Scientist: The target is a ribonuclease P protein component from Chloroflexota: MSIQRIGREQRLRLKSDFENLRDQGKSRSNTFLVVRTVPNGLKHSRYGFIVSKRTSPLAVNRNRIKRILRDVISRIPLREERDILFIARKSALNATHAELLNATWHLCNKLELLHADGRETTTSKLR

The starting binder is a nanobody, numbered sequentially: QVQLVESGGGLVQAGGSLRLSCAASRRASMFFSMAWFRQAPGKEREFVAKISIMADETTYGDSVKGRFTISRDKGKNTVYLQMDSLKPEDTAVYYCAADSHYSDSTSESAFDYWGQGTQVTVSS

What is the site like?

Colleague: It spans a helix bearing target Phe18 and Arg22, strands bearing Ser27, Val34, Arg36 and Ile87, and loops bearing Arg54 and Arg89. All structures and binding effects here are computed, not measured.

Scientist: What does changing binder methionine 54 to phenylalanine do?

Colleague: Met54, in CDR2, rests against target Arg22, Arg36 and Ile87, its backbone hydrogen bonded to Ser27 and Arg36. The variant scores above the start and is carried forward. Phe54 keeps those contacts and reaches Leu85, probably filling the hydrophobic patch better.

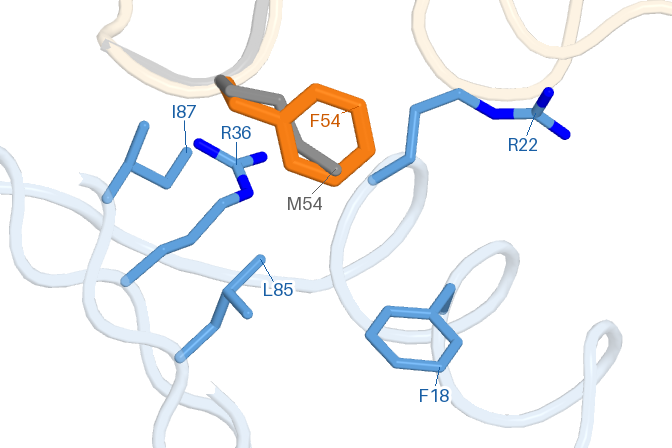
Methionine 54 to phenylalanine near target Arg22, Leu85 and Ile87, with the old side chain gray, the new orange and target residues blue. Here and below, any dashes link polar atoms that lie close in one sampled model; the discussion ignores those that don't recur across predictions.

Scientist: And aspartate 56 to alanine, with aspartate 99 to glutamate?

Colleague: Asp56 bonds to target Ser27 and pairs with Arg36, while Asp99 in CDR3 now pairs with Arg54. This ranks far lower than the best design so far, with no reliable pose. Removing one salt bridge or lengthening the other could be responsible.

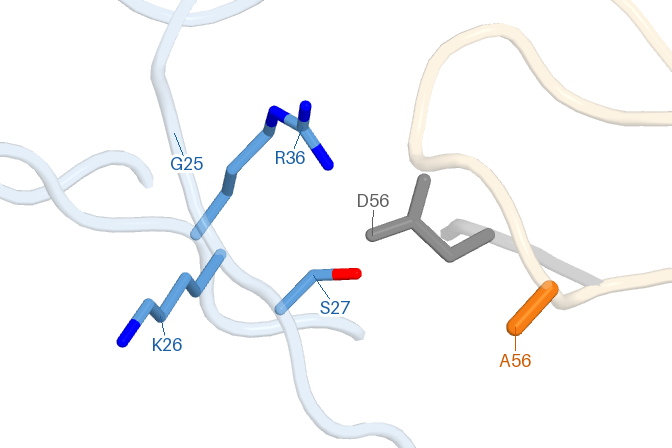
Aspartate 56 to alanine, overlaid on the earlier pose, near target Ser27 and Arg36.

Scientist: What about phenylalanine 54 to tryptophan and serine 109 to arginine?

Colleague: Phe54 occupies the hydrophobic patch, and Ser109 only grazes target Arg54. The pair comes out far behind in the prediction. Trp54 adds target Phe18 and Leu21, and Arg109 still only grazes Arg54, so contacts don't explain the drop. Bulk or added positive charge might.

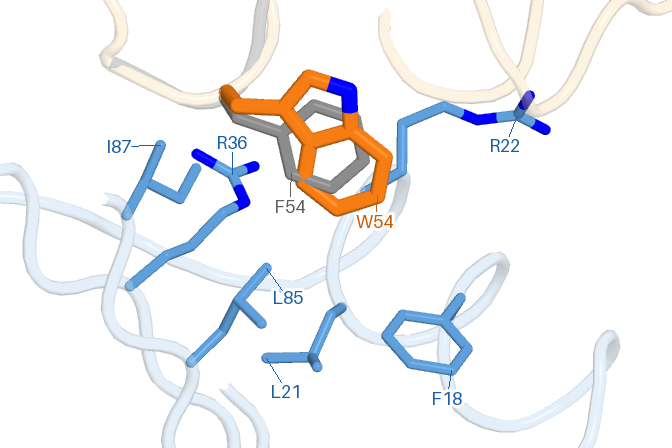
Phenylalanine 54 to tryptophan among target Phe18, Leu21, Arg22 and Ile87.

Scientist: Phenylalanine 32 to aspartate, with phenylalanine 54 to glutamine?

Colleague: Phe32, in CDR1, leans on target Ile50, and Phe54 on the patch around Leu85. The variant is computed to be strongly unfavorable. Asp32 leaves Ile50, Gln54 loses Leu85 and its packing on Arg36, and binder Met30 slips off the helix. Polar groups probably cover these surfaces poorly.

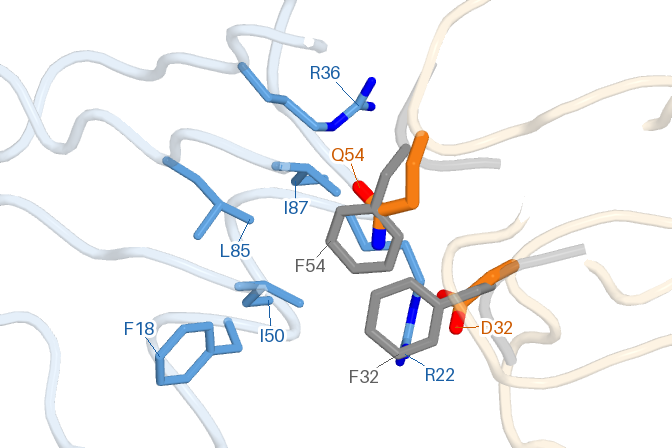
Phenylalanine 32 to aspartate and phenylalanine 54 to glutamine near target Arg22, Ile50 and Leu85.

Scientist: Suppose we change phenylalanine 54 to leucine and tyrosine 102 to glycine?

Colleague: Phe54 and Tyr102 both touch target Ile87. Tyr102 also meets Val34 and Arg89, and its backbone bonds to Ser52. The variant scores far below the best design so far, and its placement is uncertain. Either ring could be the costly loss.

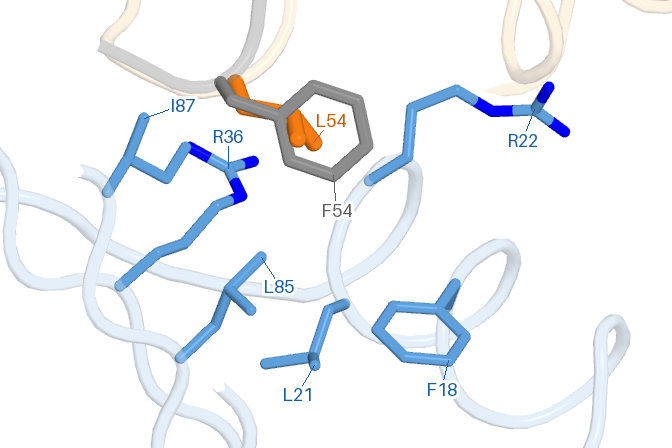
Phenylalanine 54 to leucine, overlaid on the earlier pose, near target Arg22, Leu85 and Ile87.

Scientist: How about alanine 55 to isoleucine and histidine 101 to serine?

Colleague: Ala55 sits against target Val34, its backbone bonded to Ser27, and His101 lies on Arg54. Together the edits are expected to hurt badly. No dependable pose emerges, though crowding at 55 or lost packing at 101 is plausible.

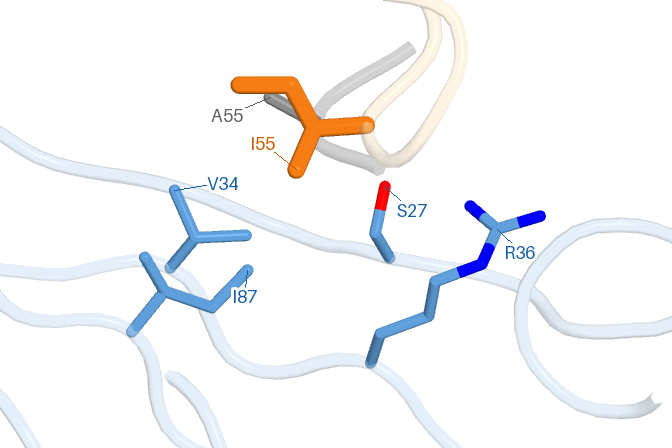
Alanine 55 to isoleucine beside target Ser27 and Val34.

Scientist: And alanine 55 to threonine alone?

Colleague: That replaces the same methyl group against target Val34. It ranks far lower, without a trustworthy pose. Threonine and isoleucine both branch near the backbone, suggesting there is little room here.

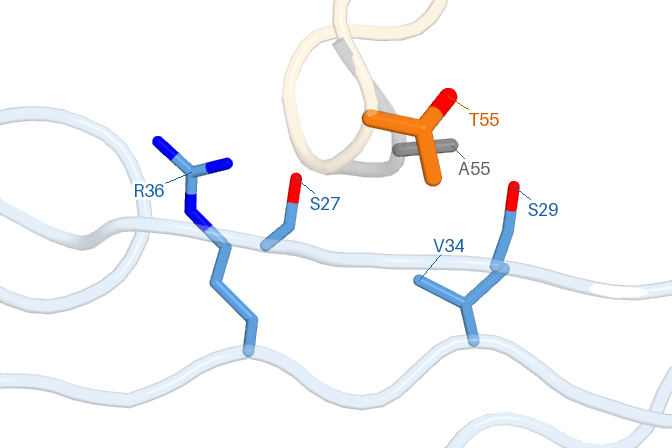
Alanine 55 to threonine near target Ser27, Ser29 and Val34.

Scientist: Phenylalanine 54 to tryptophan, with tyrosine 102 to serine?

Colleague: These are the rings that share target Ile87. The prediction puts the variant far behind and cannot place it confidently. Tryptophan may fit poorly, or serine may leave a gap, but the edits can't be separated.

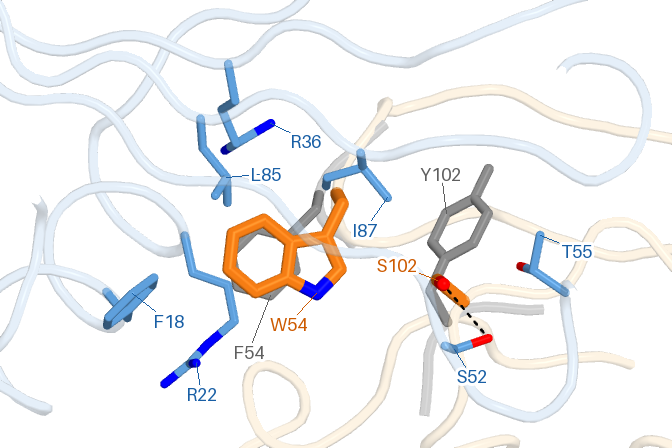
Phenylalanine 54 to tryptophan and tyrosine 102 to serine near target Arg36, Ser52 and Ile87.

Scientist: What does phenylalanine 54 to glutamate give?

Colleague: Phe54 touches target Arg22 and Arg36 as well as Leu85 and Ile87. The edit is computed to be highly unfavorable, leaving no settled pose. Despite the arginines, this spot seems to need a nonpolar surface.

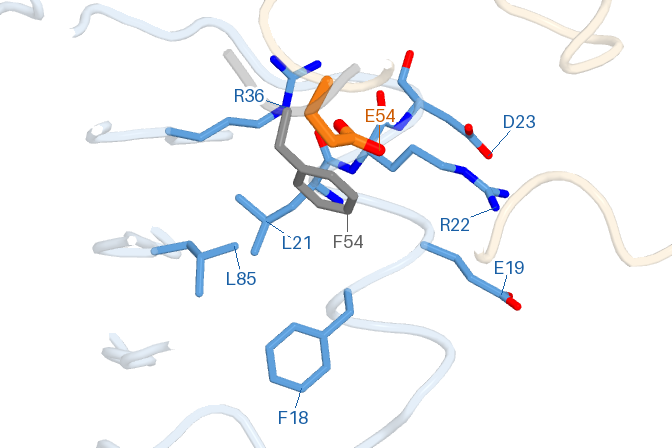
Phenylalanine 54 to glutamate, overlaid on the earlier pose, near target Arg22, Arg36 and Leu85.

Scientist: Serine 103 to lysine?

Colleague: Ser103, in CDR3, lies against target Arg54. Lysine is expected to hurt greatly, and the pose becomes unreliable. A long, positive side chain may crowd or repel that arginine.

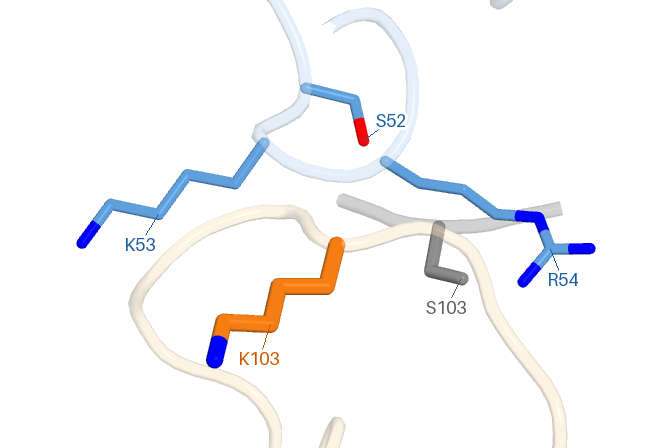
Serine 103 to lysine beside target Lys53 and Arg54.

Scientist: And glutamate 57 to histidine?

Colleague: Glu57, in CDR2, hydrogen bonds to target Ser29 and forms a salt bridge with Arg89. Histidine scores far below it, with no convincing pose. The negative charge is probably what is missed.

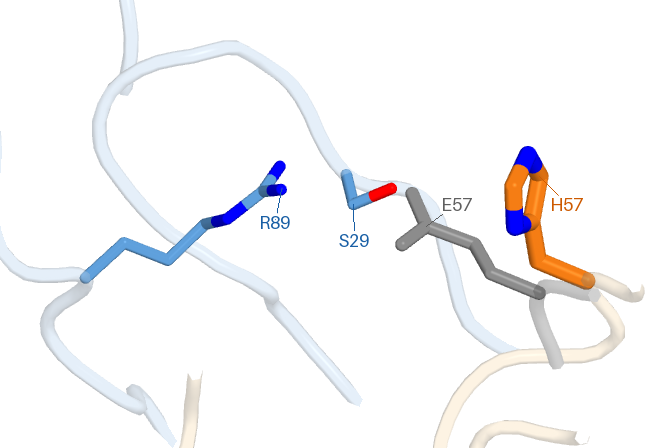
Glutamate 57 to histidine near target Ser29 and Arg89.

Scientist: What about histidine 101 to glutamate and alanine 110 to aspartate?

Colleague: His101 rests on target Arg54, and Ala110 makes a backbone hydrogen bond to it. The variant comes out ahead in the prediction, and both edits are kept. Glu101 adds contact with Ser52 and a bond to the Lys53 backbone, while Asp110 now also packs against Arg54. Acids likely suit this basic loop, though neither edit is isolated.

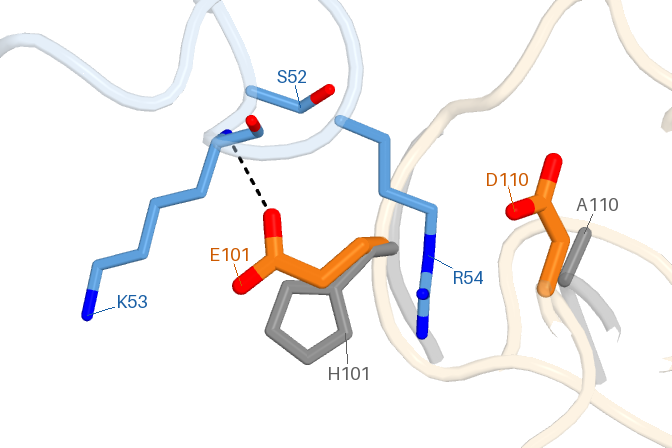
Histidine 101 to glutamate and alanine 110 to aspartate around target Ser52, Lys53 and Arg54.

Scientist: Phenylalanine 31 to leucine?

Colleague: Phe31, in CDR1, has no lasting contact with the target. The variant ranks about level and isn't kept. Leu31 makes no steady contact either, which probably explains the indifference.

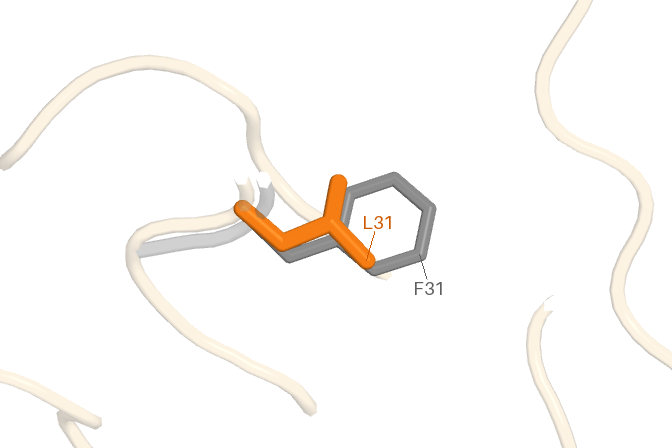
Phenylalanine 31 to leucine, with no target residue close enough to draw.

Scientist: Isoleucine 53 to tyrosine?

Colleague: Ile53, in CDR2, touches target Arg22. The prediction is essentially unchanged, so isoleucine stays. Tyr53 meets the same arginine, and gains and losses elsewhere may cancel.

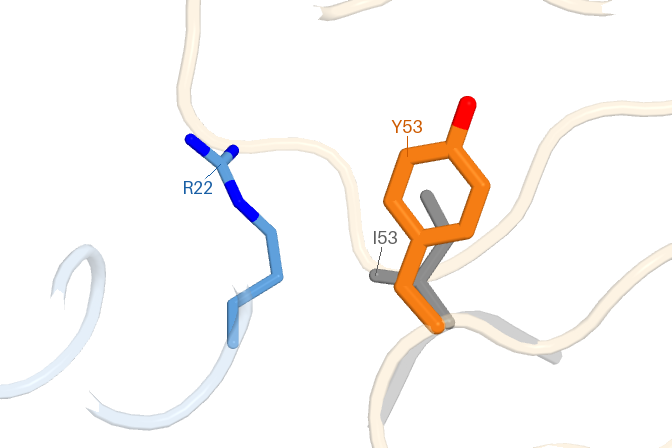
Isoleucine 53 to tyrosine against target Arg22.

Scientist: And phenylalanine 32 to isoleucine?

Colleague: Phe32 supplies the contact with target Ile50. This variant ranks far lower. Ile32 holds no steady contact, and binder Met30 loses the helix, as with aspartate here. The ring's reach seems to matter, perhaps by positioning CDR1.

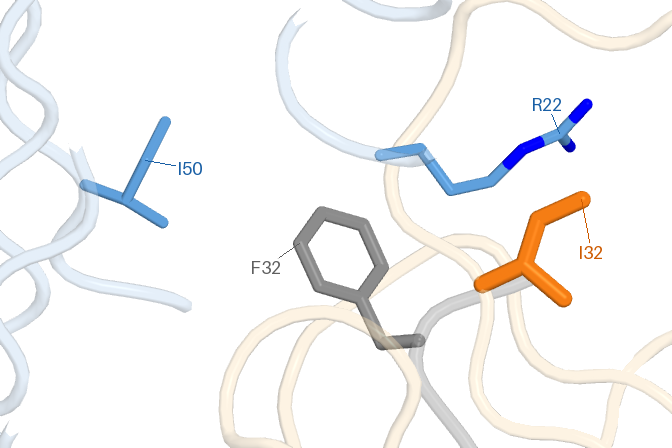
Phenylalanine 32 to isoleucine near target Arg22 and Ile50.

Scientist: Methionine 30 to leucine, with isoleucine 53 to leucine?

Colleague: Met30 lies along target Phe18, Glu19 and Arg22, and Ile53 also meets Arg22. The pair is expected to help and is kept. Leu30 trades Arg22 for Lys15, Leu53 stays on Arg22, and binder Phe54 gains Phe18. Packing on the helix may improve, through either edit or both.

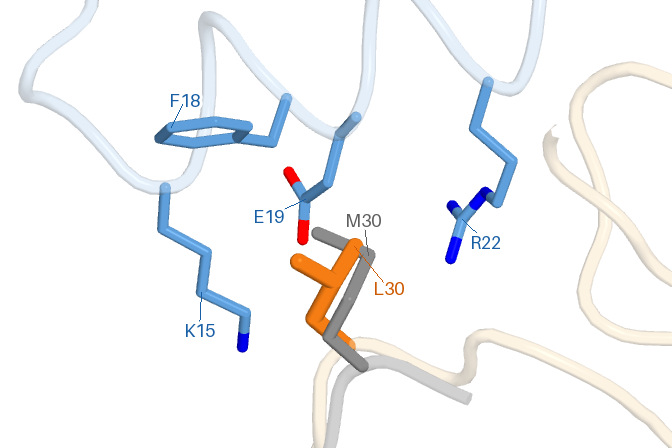
Methionine 30 to leucine near target Lys15, Phe18, Glu19 and Arg22.

Scientist: Which design is best overall?

Colleague: The one with Leu30, Leu53, Phe54, Glu101 and Asp110. It ranks far higher than the start, with a confidently predicted interface: QVQLVESGGGLVQAGGSLRLSCAASRRASLFFSMAWFRQAPGKEREFVAKISLFADETTYGDSVKGRFTISRDKGKNTVYLQMDSLKPEDTAVYYCAADSEYSDSTSESDFDYWGQGTQVTVSS

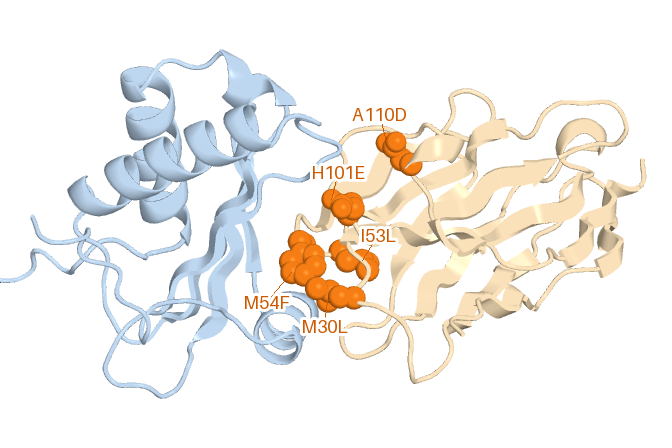
The final complex, with the target pale blue, the binder pale orange and changed side chains as orange spheres.

Scientist: So what does this target want from a binder?

Colleague: The predictions favor nonpolar packing bordered by acids. That means phenylalanine at binder 54 on target Leu85 and Ile87, phenylalanine at 32 on Ile50, a small alanine at 55, and leucines at 30 and 53 on the helix. Tyr102 is probably worth keeping, though it is never changed alone. Among the acids, Glu57 pairs with target Arg89 and Asp56 with Arg36, while Asp99, Glu101, Asp110 and Asp112 gather around Arg54.

The predictions argue against glutamate at 54, branching at 55, lysine at 103, and giving up the ring at 32 or the acid at 57. Tryptophan at 54 also looks doubtful, although it appears only alongside other edits.